Designing a nanobody against a Fis family regulator

How can a binder cover a site that mixes oily side chains, acidic groups and exposed backbone? That is the problem posed by the helices and adjoining loop of this Fis family transcriptional regulator from Paraburkholderia terrae. All structures and binding changes here are computed predictions, not measurements.

Target sequence: MLLPLNAAAARAQSLNYHLAFAVCRSGSGKQDNFNQLTLVMYLTWLLQQRGYGALPVERYQAAEQGIESAFVRANDCGTWELTSEAAVSFEAILALHDSQLSIVPVHLIKSAEQVLMRVVAGEIPPPIPEAS

Starting nanobody: QVQLVESGGGLVQAGGSLRLSCAASGSTSGISTMGWYRQAPGKQRELVAAIFKEYFITYADSVKGRFTLSRDNAKNTVYLQMNSLKPEDTAVYYCNVYAGSPYWGQGTQVTVSS

A model of the two together, with the target as the first chain:
């Protein structure tokens, strides 16, 4: 039987990502918080590509650009900030990810996580298409 | 059209330290990942450490806590600080950069004597 995460595990994972988002949105974020946003953005995209969700690619592209901009700003000015546009996009992404955690079979989540690990290791390209 | 310049390898006694450096030049605007792989004789090349999107760092389990990867974004240079070296760390270490396609350095030998 192909089961999703149990409700407690799904809730715990959701709370971790929403906390990272709240910290980043408030202007108190640091690199680790933005790393969590990077992970949930790519995982949500990968699960969507497997049939779980239908957010426009522009949401993912805006979110990715927001993380890149936050890093550039932190490197230049020492502060980590998430733009308003990126925050709107992450709201939509986190809402979709919560739905995914409730319905996606665990083995598909694990498969998507394996792809994500290859992306971050530099074995395959970042999965979100670049804006034209 | 990314060129990689590696340095910092050598011979060191067990328990010692080395620092590897890899500078990327050329068409560097599209770099998504920089890092280090290693290959011991008769073994497959394995990931040691990589930094994705300038801040997301991954380490092999065998080096966690002993090796530290850092990046100087202005110079497109990545550093691997290797502490508490063991003979099993002996390998050729290759700089790796992903910028639309993979690019590899020529490798630098690290030899850890017991």
């Amino acid at each position: 039987m192909l089961l999703p995460l149990n409700a407690a595990a799904a809730r715990a994972q959701s709370l971790n990502y929403h906390l990272a988002f709240a910290v980043c949105r408030s202007g108190s974020g640091k690199q680790d918080n933005f790393n969590q946003l990077t992970l949930v953005m790519y995982l949500t995209w990968l699960l969507q590509q497997r049939g779980y969700g239908a957010l426009p690619v522009e949401r993912y592209q805006a979110a990715e650009q927001g993380i890149e901009s936050a890093f550039v700003r932190a490197n230049d000015c020492g502060t980590w900030e998430l733009t308003s546009e990126a925050a709107v996009s992450f709201e939509a992404i986190l809402a979709l990810h919560d739905s995914q955690l409730s319905i996606v079979p665990v083995h598909l989540i694990k498969s998507a996580e394996q792809v994500l690990m290859r992306v971050v290791a530099g074995e395959i390209p970042p999965p979100i298409p670049e804006a034209s | 059209q990314v060129q990689l310049v590696e340095s910092g390898g050598g011979l060191v006694q067990a328990g010692g330290s080395l620092r590897l450096s890899c500078a990327a030049s050329g068409s560097t605007s599209g770099i998504s990942t920089m890092g280090w792989y290693r290959q011991a004789p008769g073994k497959q090349r394995e990931l040691v450490a990589a930094i994705f999107k300038e801040y997301f760092i991954t380490y092999a389990d065998s080096v966690k806590g002993r090796f530290t990867l850092s990046r100087d974004n202005a110079k497109n240079t990545v550093y691997l600080q290797m502490n508490s070296l063991k003979p099993e760390d002996t390998a050729v270490y290759y700089c790796n950069v992903y910028a639309g396609s993979p690019y590899w350095g020529q490798g630098t030998q690290v030899t850890v004597s017991s």

Numbering runs sequentially along each chain, not by an antibody scheme. Each trial alters the baseline, the best design so far.

Problem: What do F56->G, I57->L and T58->N, in the binder's CDR2, do to affinity?

Solution: They lower predicted affinity. In the baseline, F56 rests against target N35, L39 and V120, T58 grazes V120, and I57 has no steady partner. The variant cannot be placed reliably. Losing the ring is a plausible cause, but the three changes are not separated.

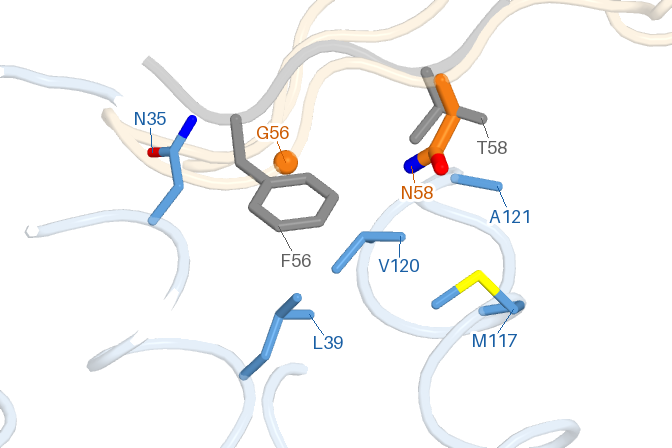
F56->G and T58->N are overlaid on the baseline pose near target N35, L39 and V120, with old side chains gray, new ones orange and target residues blue. These views use one predicted model apiece and draw its polar contacts as dashes; the discussion ignores those that don't recur across predictions.

Problem: Determine whether the CDR2 variant F52->W retains, exceeds or falls short of baseline binding.

Solution: It is predicted to fall short. Binder F52 nestles among target Y42, V119, V120 and P126. Tryptophan may be too bulky for this hydrophobic hollow, though its placement is uncertain.

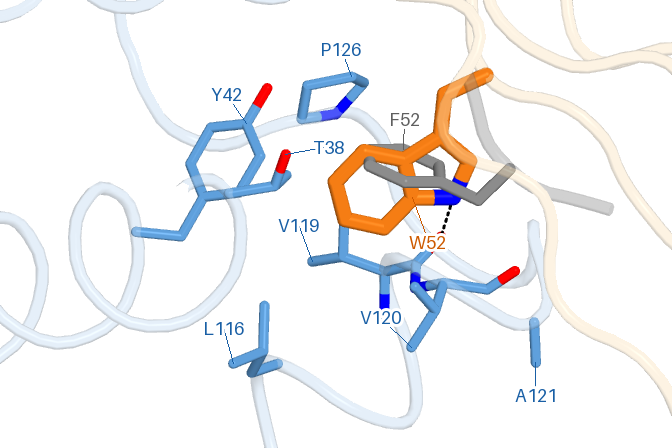
F52->W is shown with target Y42, V119, V120 and P126.

Problem: State what K53->N, in CDR2, does to affinity.

Solution: It lowers computed affinity. Binder K53 forms salt bridges with target E64 and E68. No dependable pose emerges, but short, neutral asparagine cannot supply that charge pairing.

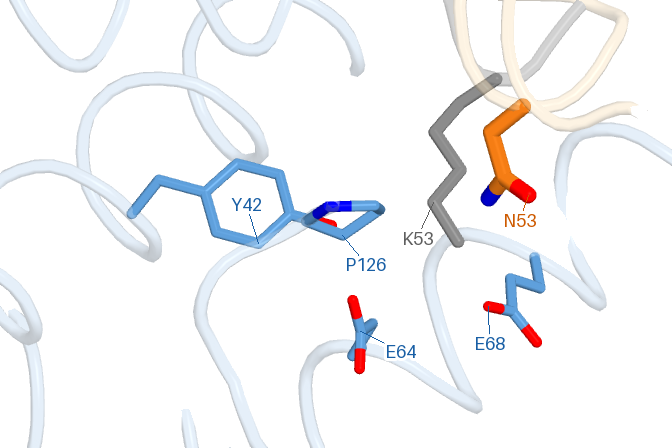
K53->N is shown with target E64 and E68.

Problem: Does Y55->T, in CDR2, improve complementarity at the interface?

Solution: No, modelled binding worsens. Binder Y55 lies against target I67 and F71, while its backbone hydrogen-bonds to target Q31. The new contacts are unresolved, but threonine probably covers too little of this oily surface.

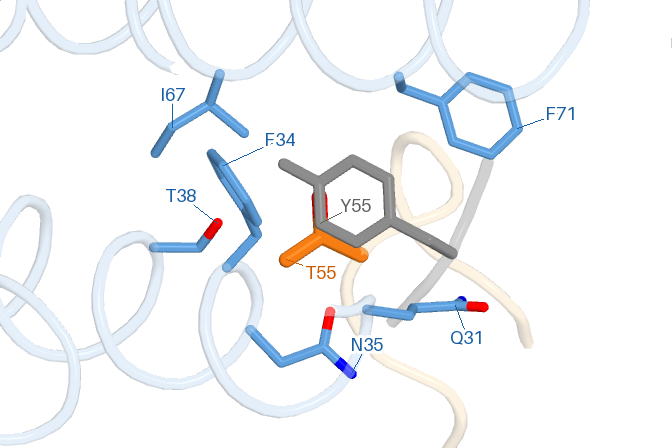
Y55->T is overlaid on the baseline pose near target Q31, I67 and F71.

Problem: Explain whether the F52->M variant gains or loses affinity.

Solution: It loses predicted affinity and has no trustworthy pose. Methionine is hydrophobic, but its flexible chain may fit target Y42, V119, V120 and P126 less well than a flat ring.

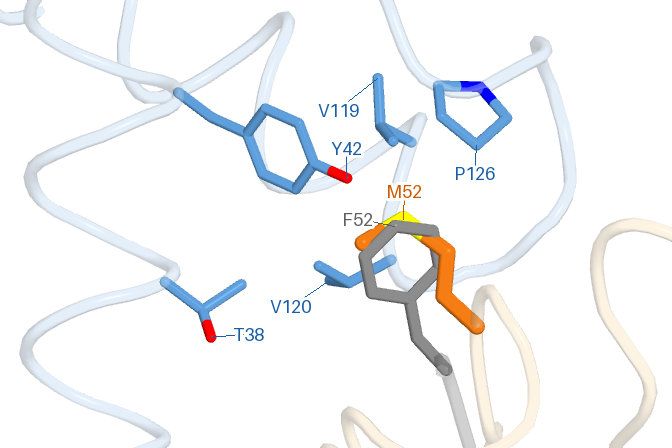
F52->M is shown with target Y42, V119, V120 and P126.

Problem: What does T33->Y, in CDR1, do to affinity?

Solution: It lowers expected affinity. Binder T33 sits against G122 in the target loop. Such a close approach to backbone may leave no room for tyrosine, although the variant's geometry is uncertain.

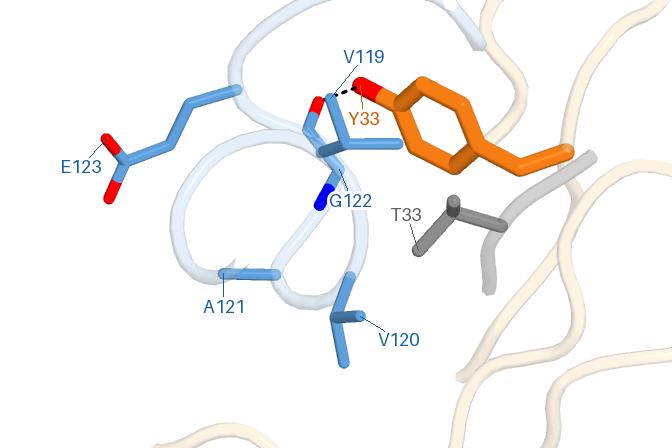
T33->Y is shown with target V119 through E123.

Problem: Determine whether F52->L retains, exceeds or falls short of baseline binding.

Solution: It falls short in the prediction, with no settled pose. Three hydrophobic replacements now fare worse, suggesting that the hollow between target Y42 and P126 selects for phenylalanine's shape.

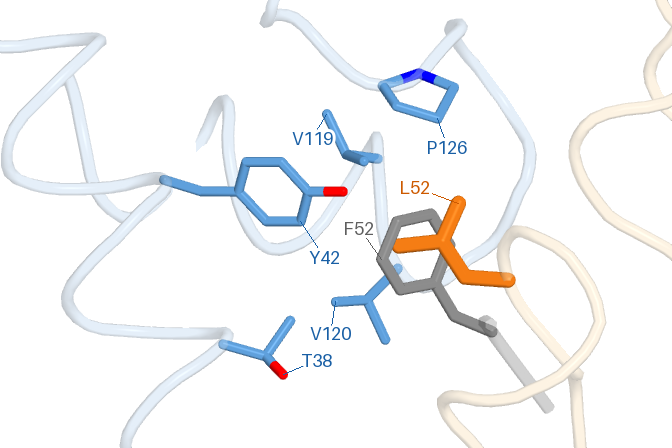
F52->L is shown with target Y42, V119, V120 and P126.

Problem: State what Y98->R, in CDR3, does to affinity.

Solution: It raises predicted affinity and joins the baseline. Like tyrosine, arginine lies along target G122, I124 and P125, but it adds hydrogen bonds to the backbone of G122 and E123. Its hydrogen-bond donors probably suit the loop's exposed carbonyls. Binder T33 and L47 also gain contact with target A121.

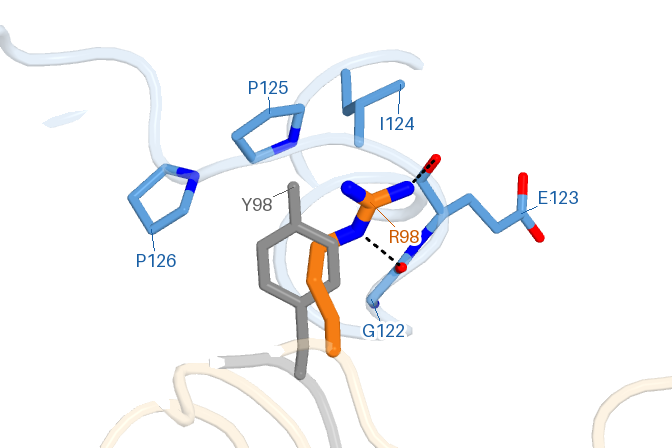
Y98->R is shown with target G122 through P126.

Problem: Does F56->I improve complementarity at the interface?

Solution: No, computed binding is about the same, and F56 stays. Isoleucine keeps the contacts with target N35, L39 and V120 and adds T38. Elsewhere, binder T33 gains a hydrogen bond to the target's V120 backbone, while binder K53 loses contact with target P126. A branched hydrophobic group apparently substitutes for the ring.

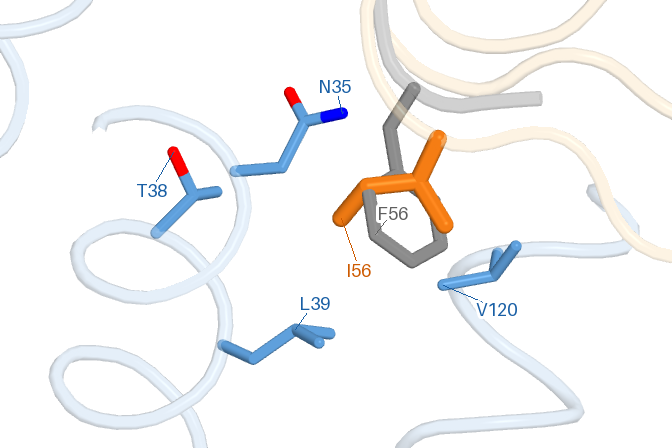
F56->I is shown with target N35, T38, L39 and V120.

Problem: Explain whether the F56->Q variant gains or loses affinity.

Solution: It loses a great deal of predicted affinity. Its placement is unreliable, but a polar amide is probably a poor substitute for the ring against target L39 and V120.

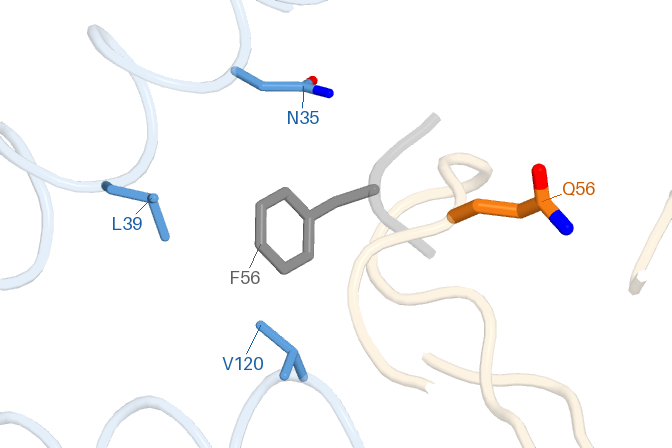
F56->Q is overlaid on the baseline pose near target N35, L39 and V120.

Problem: What does E54->R, in CDR2, do to affinity?

Solution: It raises modelled affinity and is carried forward. Binder E54 leans on target F71, whereas R54 has no consistent contact here, so contacts do not explain the gain. Reversing the charge may suit a site containing target E64 and E68.

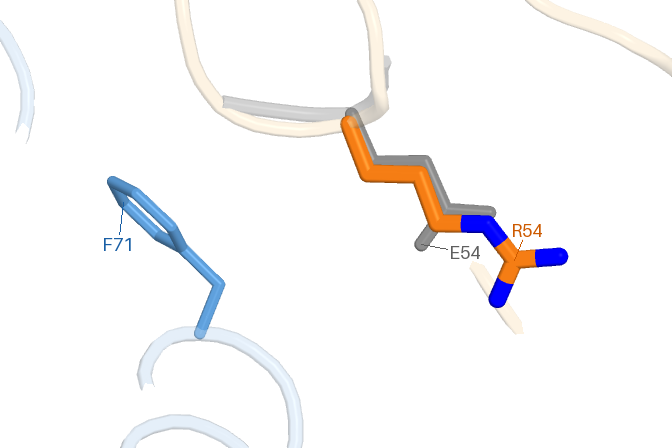
E54->R is shown with target F71.

Problem: Determine whether combining F56->G, T58->N and R98->Y retains, exceeds or falls short of baseline binding.

Solution: It is predicted to fall far short, without a dependable pose. The binder gives up the ring against target L39 and V120, the threonine grazing V120, and the arginine that bonds to the loop backbone. This trial cannot apportion the loss.

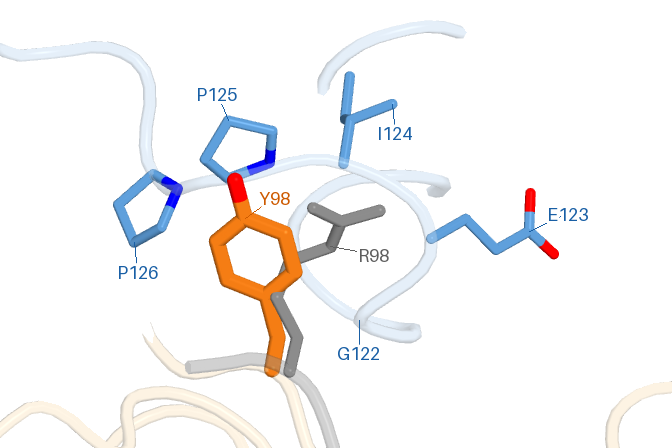
R98->Y is shown with target G122 through P126.

Problem: State what F52->W, F56->L and the CDR3 change G100->S together do to affinity.

Solution: They sharply lower computed affinity and leave the pose unresolved. Both binder phenylalanines touch target V120, while binder G100 has no steady partner. F52->W is unfavorable alone in an earlier baseline and probably contributes, but the other changes are not isolated.

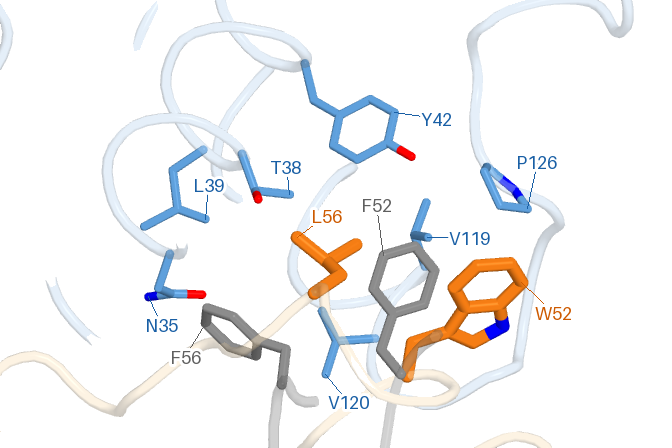
F52->W and F56->L are shown with target L39, Y42, V120 and P126.

Problem: Do S32->T in CDR1, K53->H and Y55->W together improve complementarity?

Solution: No, predicted binding worsens. Binder T32 keeps serine's contact with target P126. H53 loses lysine's salt bridge to target E64, only brushing it, Y42 and P126. W55 keeps tyrosine's contacts with target Q31, I67 and F71, adds E68, and now hydrogen-bonds to T38. The lost charge is a likely cause, given K53->N, but is not tested separately here.

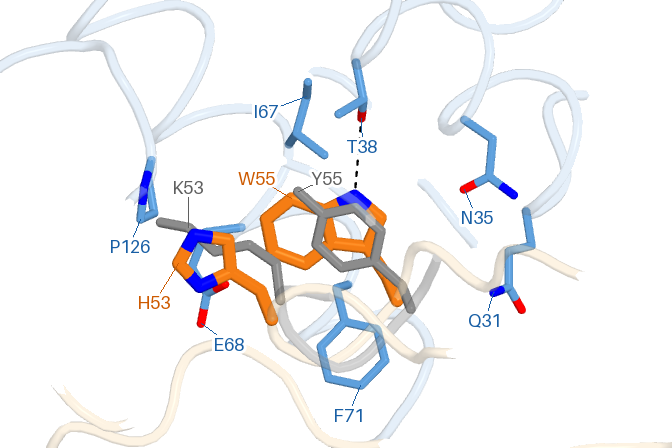
K53->H and Y55->W are shown with target T38, E68, F71 and P126.

Problem: Explain whether the F56->E variant gains or loses affinity.

Solution: It suffers a large predicted loss and cannot be positioned with confidence. Replacing the ring beside target L39 and V120 would presumably bury a charge on a nonpolar surface.

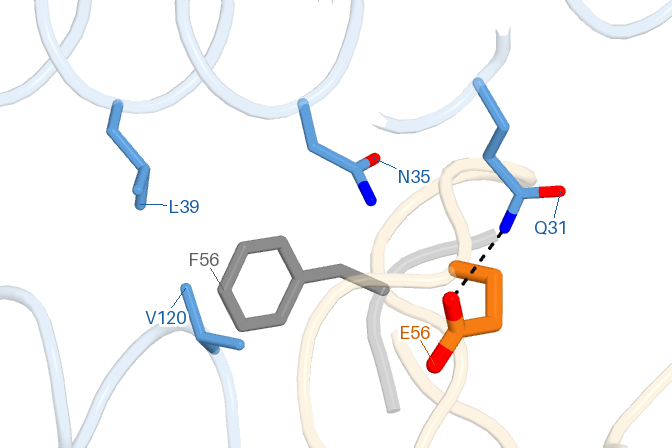
F56->E is shown with target N35, L39 and V120.

Problem: What do G30->S in CDR1, Y55->F in CDR2 and P102->L in CDR3 do to affinity?

Solution: They raise predicted affinity, and all enter the baseline. Binder F55 loses the backbone bond to target Q31 but keeps T38, I67 and F71 and adds Y42 and E68. Binder position 30 still has no steady contact, and L102 newly grazes target G122. Binder T33 gains hydrogen bonds to the backbone of target V119 and V120, F56 trades target N35 for L116, and framework Y37 loses its bond to the target's A121 backbone. Removing the hydroxyl may let the ring settle more snugly, but no single change can claim the gain.

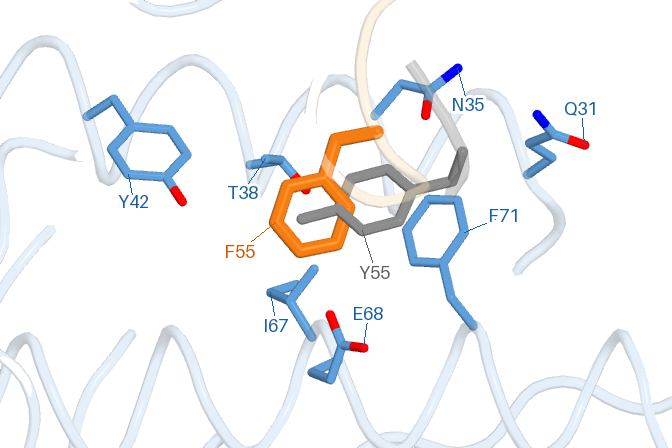
Y55->F is shown with target T38, Y42, I67, E68 and F71.

Problem: Determine whether S101->Q, in CDR3, retains, exceeds or falls short of baseline binding.

Solution: Its modelled binding falls short. Neither side chain touches the target consistently, so the contacts offer no explanation.

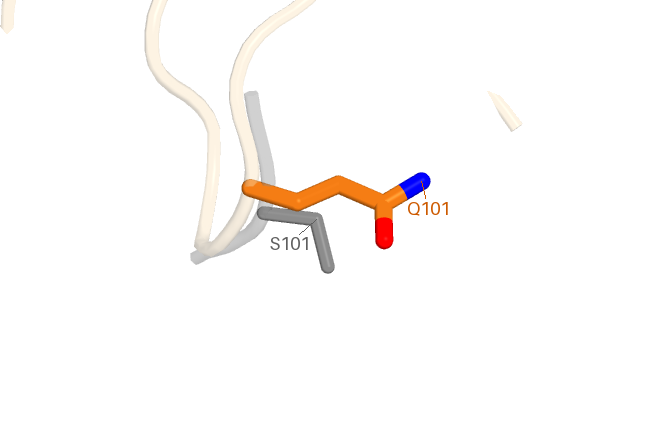
S101->Q is shown with no target residue close enough to draw.

The best design carries G30->S, E54->R, Y55->F, Y98->R and P102->L. It is predicted to bind far better than the start, with a confidently modelled interface.

Final sequence: QVQLVESGGGLVQAGGSLRLSCAASGSTSSISTMGWYRQAPGKQRELVAAIFKRFFITYADSVKGRFTLSRDNAKNTVYLQMNSLKPEDTAVYYCNVRAGSLYWGQGTQVTVSS

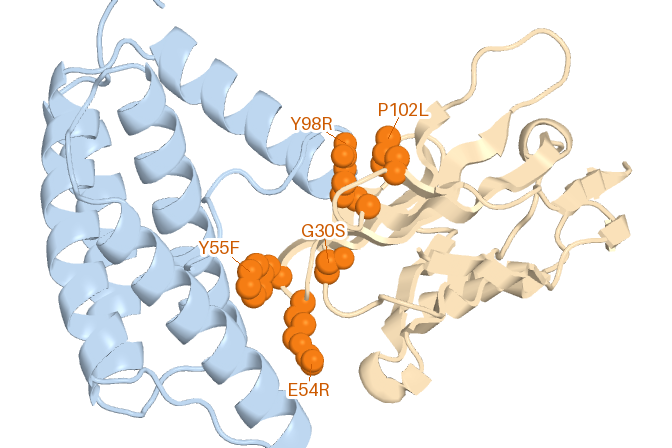
The final complex has the target in pale blue, the binder in pale orange and the changed side chains as orange spheres.

The predictions favor a hydrophobic center in the binder's CDR2: phenylalanine at 52 against target Y42, V119, V120 and P126, an aromatic ring at 55 against target I67 and F71, and phenylalanine or isoleucine at 56 against target L39 and V120. Beside it they favor positive charge, with binder K53 and R54 pairing with target E64 and E68, respectively, in the final model. Along the target backbone from V119 to E123, they favor hydrogen bonding from a compact threonine at binder position 33 and an arginine at 98. They disfavor reshaping the binder's F52, removing the charge at 53, putting bulk at 33 or a small side chain at 55, and especially placing a polar or acidic group at 56.